# A minibinder and its mutants against UPF0342 protein SZO_10960

The starting design was a 76-residue minibinder that lay with its first and third helices against UPF0342 protein SZO_10960 of Streptococcus equi subsp. zooepidemicus. Every structure and binding outcome here was computed, not measured.

Target: MSQDIYDYANKLERAVRALPEYRKALEAREEIKADEAASQLFDEFVAVQEKLQGLMQTGQLPTETEQADIQALSQKIEANDLLKGYFNAQQALSIYVNDIERIVFAPLKDLAK

Starting design: QLFFTMKEMINMAENFVKDLTKREGVPELFDKILKKNKEIIKEAFKHNEYINEFGKVKLILAFFQEVQKIIKEYKQ

Modelled complex:
Amino acid sequence: MSQDIYDYANKLERAVRALPEYRKALEAREEIKADEAASQLFDEFVAVQEKLQGLMQTGQLPTETEQADIQALSQKIEANDLLKGYFNAQQALSIYVNDIERIVFAPLKDLAK
Amino acid sequence: QLFFTMKEMINMAENFVKDLTKREGVPELFDKILKKNKEIIKEAFKHNEYINEFGKVKLILAFFQEVQKIIKEYKQ
């Protein structure tokens, strides 16, 4: 009997952590942390994500220098097996997470109908 | 983290183009730019609903480059 919604939520969290896709993503992230060059590329990538999100939100275009820097970073990432492995694993995990999110939010979407 | 679906990418692009074309004084370019951006987004999502975060960065950069190209050529 599901009288405690938070008991179900805790079980779901454990099920996500038990996914092979989660374990692969975690291993990939730990491998990046253990490698200085990969760690630096990952930090640069996060900074680029934040930059692009800000530009989109404010209706601004990146400068030509910023665009060239992002292209150079992209080439470095494509040449780095640790970063590529992480993005592949993250993608597989995110499919599960997006499906779970859709299921959990369906009642709220129904209320707005 | 850039967790955007195809629908979310289209909506963000529409808002961005609307603001930018107004600011650049070229509101007549809105439909042309939006159509091109929808084509770019459709191509990126061709094989599944989700692209990874690195792919999204490349997609957004391609989007910016195409918008800049269209506006620059129009104002020449």

Helix 3 supplied most of the interface, with F54, V57, L61 and F64 covering a largely hydrophobic surface that included target F45, L52, M56, I70 and F87. Helix 1 met the target's G59–P62 loop, and the binder loop before helix 3 met target Q91. Each mutant was built on, and compared with, the current lead, initially this design.

## Y50K/E53P/Q68E

The Y50 backbone hydrogen-bonded to target Q91, E53 contacted target F45, Q49 and F87, and Q68 met target L61 and Q67. With these mutations, the binder was predicted to bind less avidly. K50 packed against target S94, I95 and N98, E68 kept the old contacts, and the bonds from positions 50 and 53 disappeared. Proline may have suited the helix start poorly, but was not tested alone.

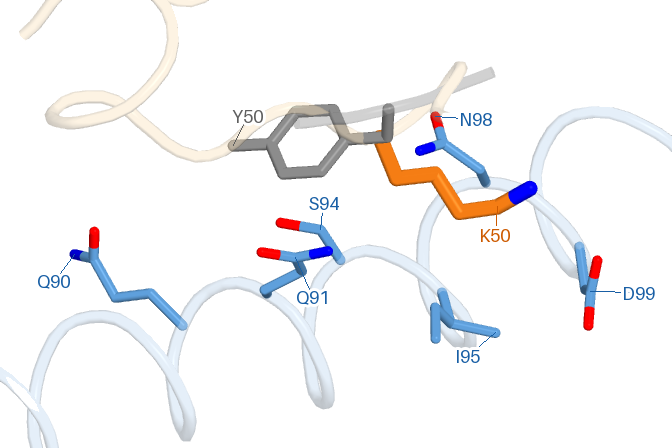
Y50K near target Q91, S94, I95 and N98, with the old side chain gray, the new one orange and target residues blue. Only one of the repeated predictions is pictured each time, with dashes for its possible hydrogen bonds; the description keeps to bonds found in a majority of the models.

## Y50K

Here only Y50, the backbone partner of target Q91, was replaced. The prediction, in short, was no change. K50 kept that bond and lay against target Q91 and I95, consistent with a backbone interaction needing no particular side chain.

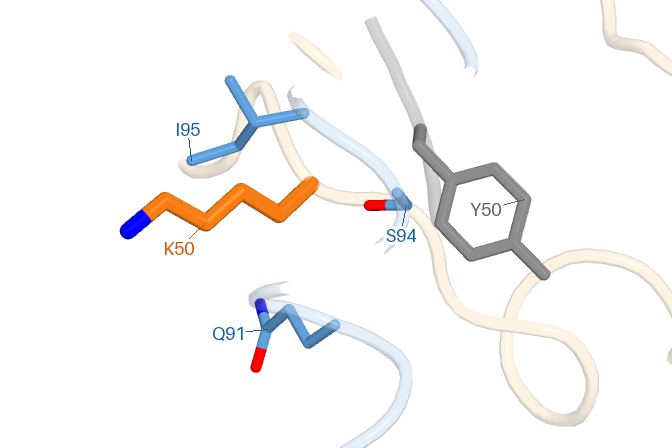
Y50K beside target Q91, S94 and I95, with the old binder laid onto the new pose.

## M12Y/F16S/F63M

All three original residues touched target M56, and F16 also covered target G59–L61. In the models, this mutant performed worse than the current lead. Y12 reached the target loop and bonded to its Q60 backbone, but S16 and M63 left target M56. Losing two phenyl rings around that methionine probably outweighed the gain.

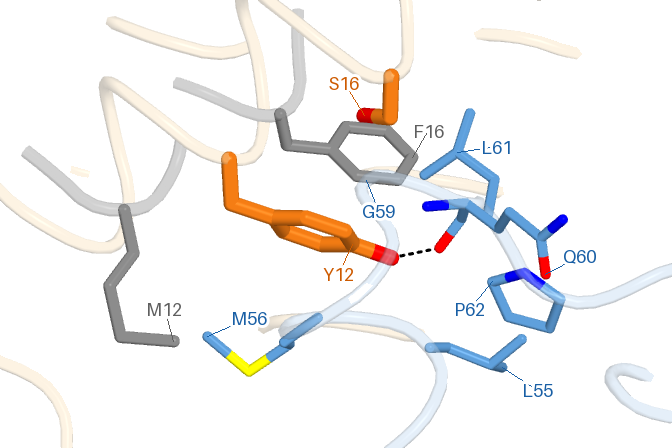
M12Y and F16S around target M56 and G59–P62.

## I60Q

I60 rested on target L52 and M56. With I60Q built in, the target was expected to find the binder an unchanged partner. The glutamine retained only target L52, suggesting that this position did not need a fully hydrophobic side chain.

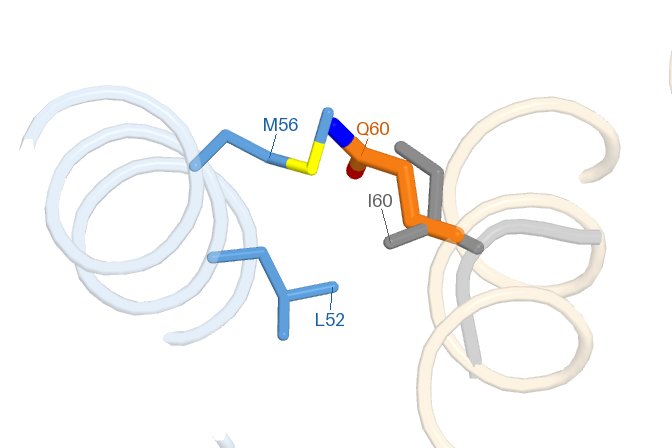
I60Q beside target L52 and M56.

## E49P

Loop residue E49 had no consistent contact with the target. The binder with E49P was a slightly stronger predicted hit and became the current lead. P49 made no lasting contact either, but neighbouring N48 gained a hydrogen bond to target Q91. Proline restricts the backbone and may have steadied the loop.

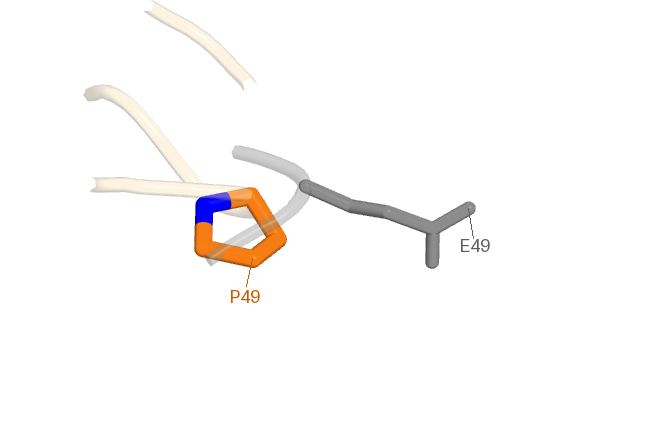
E49P, with no target residue near enough to draw.

## L20S

L20 sat against target G59 and L61. With L20S, the binder was predicted to bind much as before, and the lead stood. S20 only grazed target G59, so the leucine's packing had probably contributed little.

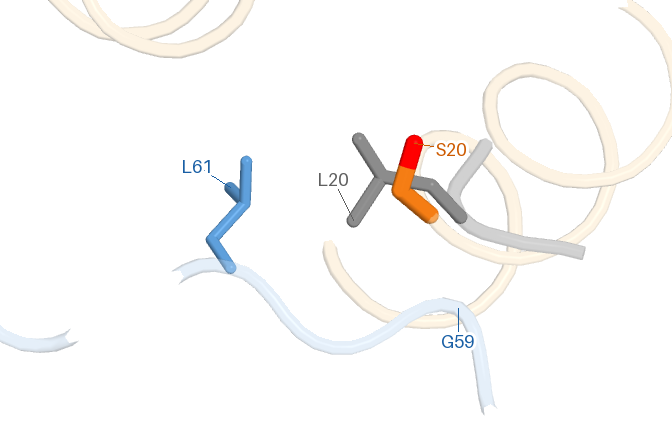
L20S near target G59 and L61.

## F64W/Q65S

F64 nestled among target L52, L55, M56, L61 and P62, while Q65 brushed target Q67 and Q71. The short version was far worse predicted binding. W64 kept the same neighbours, S65 lost contact, and binder Y50 and N52 gave up contacts with target Q91. The larger indole may have wedged the surfaces apart, although serine, a poor helix former, could share the blame.

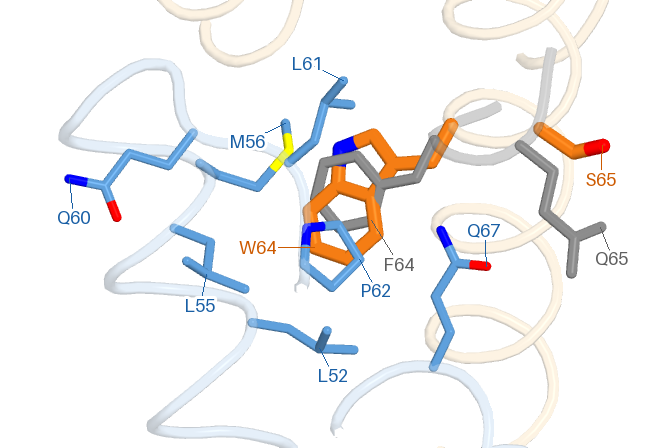
F64W and Q65S with target L52, L55, M56, L61, P62 and Q67.

## N48H/K56L/V67A

N48 hydrogen-bonded to target Q91, K56 had no stable partner, and V67 leaned on target L61. This mutant outperformed the current lead in the predictions and replaced it. The new contacts were all faint: H48 with target Q91, L56 with target Q49 and Q53, and A67 with target L61. They did not explain the gain, though new packing of F3 on target L93 and P49 on target N98 may have helped.

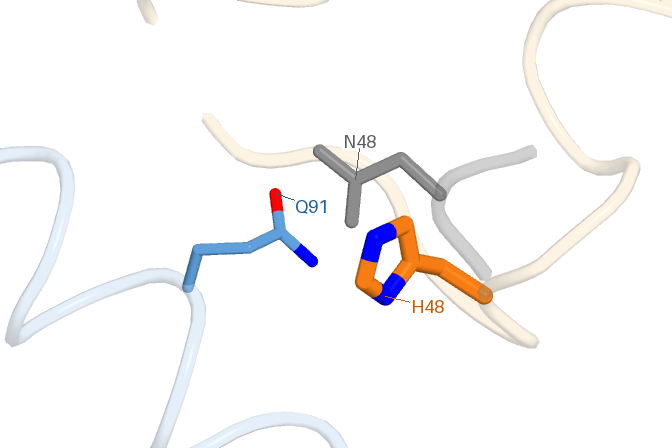
N48H beside target Q91, with the old binder laid onto the new pose.

## H48Y/Q68E

H48 skimmed target Q91, while Q68 touched target L61 and hydrogen-bonded to target Q67. These mutations left the target with an equally tight partner in the models and were not kept. Y48 packed against target Q91 and I95, and E68 preserved both contacts, probably because glutamate also accepts hydrogen bonds.

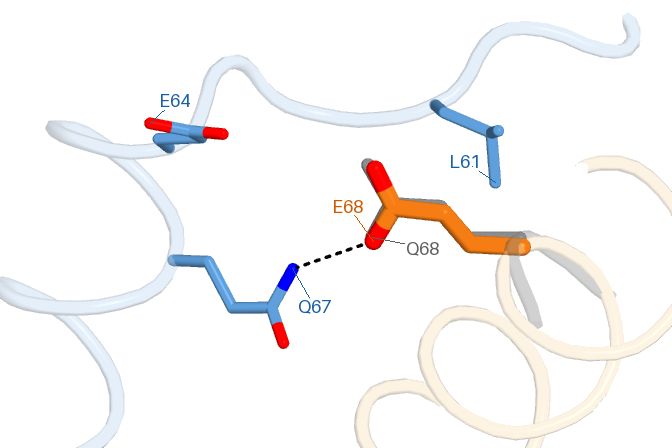
Q68E near target L61, E64 and Q67.

## H48K/I60L/F64Y

H48 lay just within reach of target Q91, and I60 and F64 shared the patch around target L52 and M56. The mutant was a comparable predicted hit, so the current lead stayed. K48 remained marginal, L60 added target Q53, and Y64 hydrogen-bonded to the backbone of target L52 and M56. Those bonds may merely have repaid the cost of burying a hydroxyl.

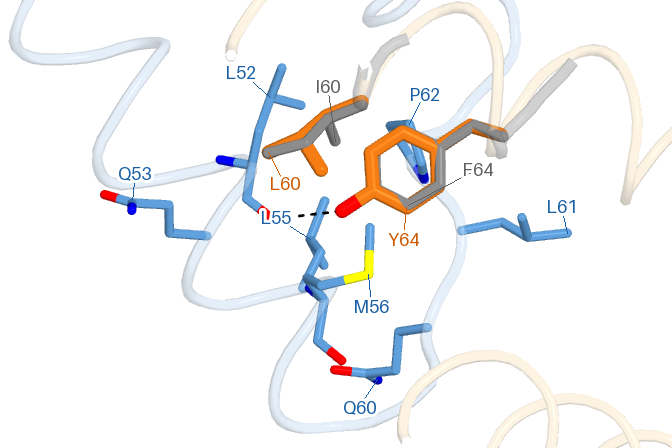
F64Y and I60L among target L52, Q53, M56, L61 and P62.

## H48Q/K58N/K72R

H48 grazed target Q91, K58 formed a salt bridge with target E78, and K72 had no regular contact. With all three replaced, the binder was expected to bind about as before, leaving the lead in place. Q48 and N58 hydrogen-bonded to target Q91 and S74 respectively, and R72 paired with target E64. These gains may have offset the lost bridge.

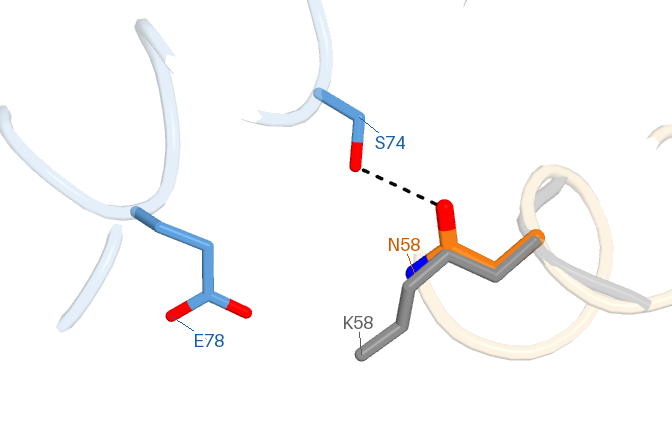
K58N near target S74 and E78.

## F16I/D19S/Y50F

F16 covered target M56 and G59, D19 brushed target Q57–G59, and Y50 now lay along target S94, V97 and N98, bonding to target Q91 and E101. In brief, computed binding was worse. I16 kept only target M56, S19 hardly reached target G59, and F50, lacking the hydroxyl, lost target E101. Reduced loop coverage or the missing bond could have been responsible.

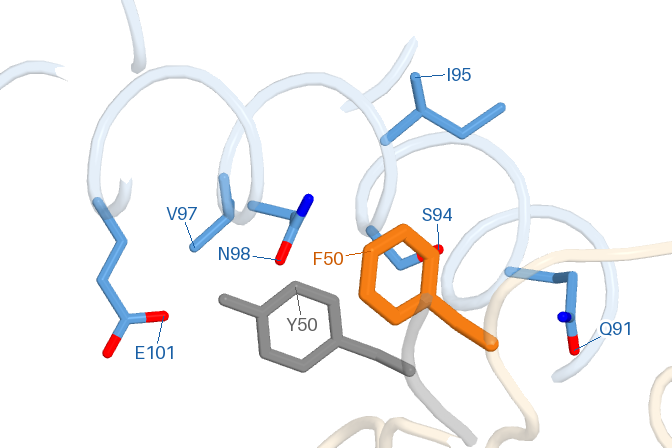
Y50F along target Q91, S94, I95, V97, N98 and E101.

## D19V/H48N/E53P

D19 and H48 lightly touched target Q57–G59 and Q91 respectively, while E53 rested on target F45 and bonded to target Q90. The modelled mutant performed worse than the current lead. V19 packed against target T58 and G59, N48 stayed peripheral, and P53 kept target F45 but lost the hydrogen bond. Both mutants containing E53P lost ground, implicating the proline without proving it responsible.

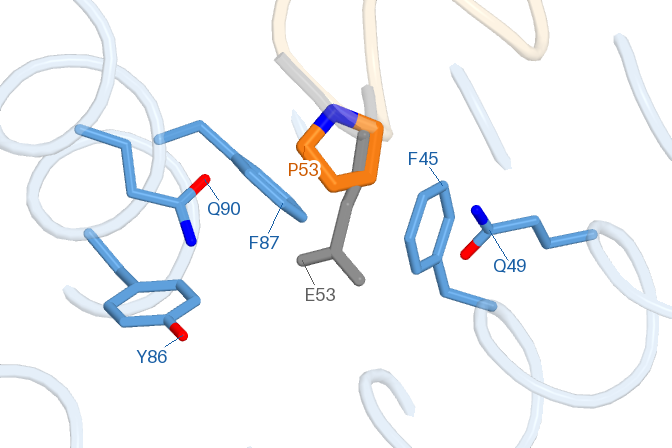
E53P near target F45, Q49, F87 and Q90.

## H48Y

H48, in glancing contact with target Q91, was mutated alone. The target was predicted to find this binder an unchanged partner, and histidine stayed. Y48 again packed on target Q91 and I95, apparently to little effect. The matching result for H48Y/Q68E implied that Q68E was also neutral.

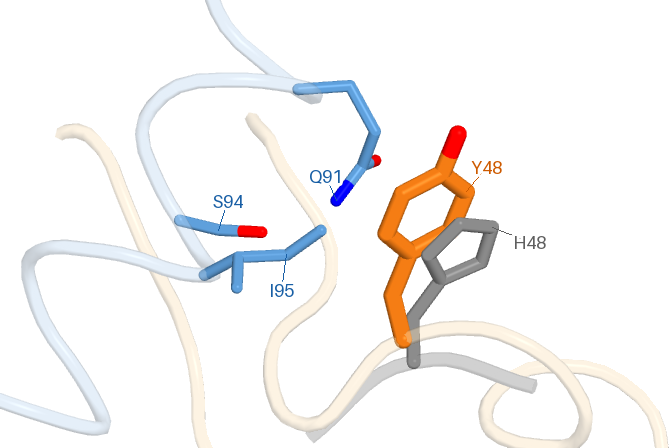
H48Y beside target Q91, S94 and I95.

## Y50K/I60Q

Y50 hydrogen-bonded to target Q91 and E101 and packed along the helix between them, while I60 touched target L52 and M56. The double mutant was a stronger predicted hit and became the current lead. K50 kept the backbone bond and formed a salt bridge with target E101, and binder Q60 retained both neighbours. Each mutation had been neutral alone in the starting design, where K50 made no such bridge. The intervening mutations may have positioned the loop for it, though neither change was isolated in this background.

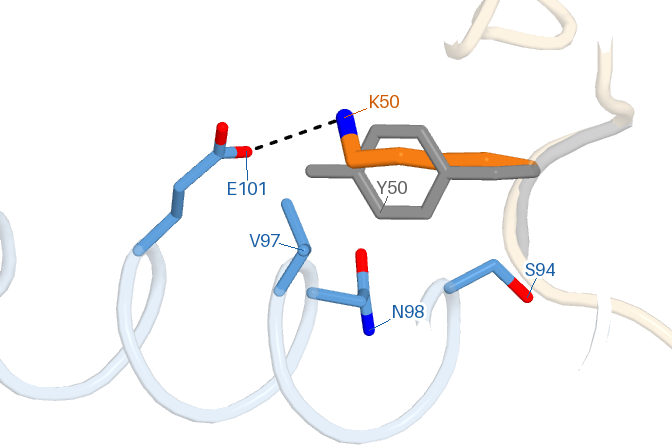
Y50K with target S94, V97, N98 and E101.

## F16G/Q65T

F16, in helix 1, lay over target M56 and G59, while Q65, in helix 3, skimmed target Q67 and Q71. With F16G/Q65T, the binder was predicted to bind far less avidly, and the current lead was kept. G16 only grazed target L61, T65 had no lasting contact, and the binder shifted on the target, with its L20 and R23 losing contacts at target T58–Q60. Glycine removed the ring and may have loosened helix 1, in keeping with the losses in the other mutants lacking F16. Threonine, which helices accommodate less readily than glutamine, could also have contributed.

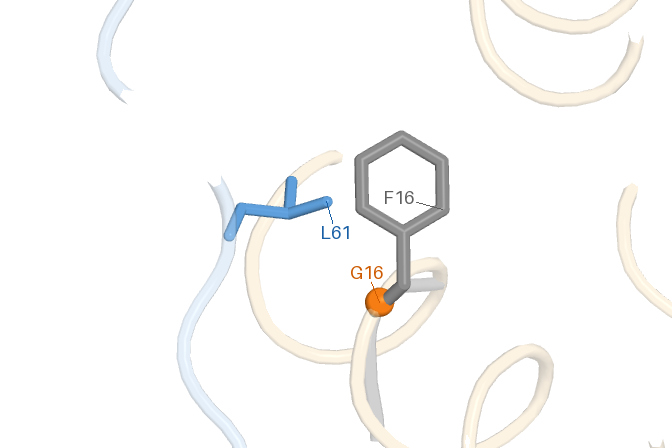
F16G near target L61, with the old binder laid onto the new pose.

## The final design and what the target wants

The best design carried N48H/E49P/Y50K/K56L/I60Q/V67A. It had a confidently modelled interface and was predicted to bind far better than the start.

Final design: QLFFTMKEMINMAENFVKDLTKREGVPELFDKILKKNKEIIKEAFKHHPKINEFGLVKLQLAFFQEAQKIIKEYKQ

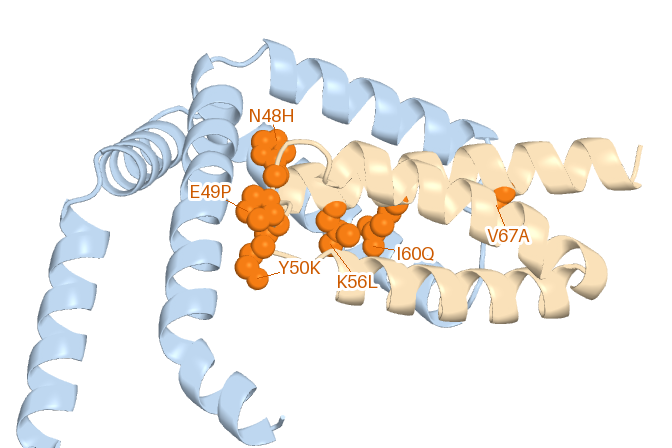
The final complex, with the target pale blue, the binder pale orange and side chains that differ from the start as orange spheres.

The predictions favored aromatic cover for target M56 and the adjacent loop, from binder F16, F63 and F64, with tyrosine tolerated at 64. Binder F54, V57 and L61 completed the hydrophobic face but were never varied. In the binder loop, the models preferred proline at 49 and apparently lysine at 50, provided it reached target E101. Glutamate at binder position 53 supplied hydrogen bonds to target Q49 and Q90, whereas binder positions 20, 48, 60 and 68 accepted alternatives.

The substitutions the predictions disfavored, all inferred from combined mutants, were smaller residues at binder position 16, proline at 53, tryptophan at 64 and possibly serine or threonine at 65.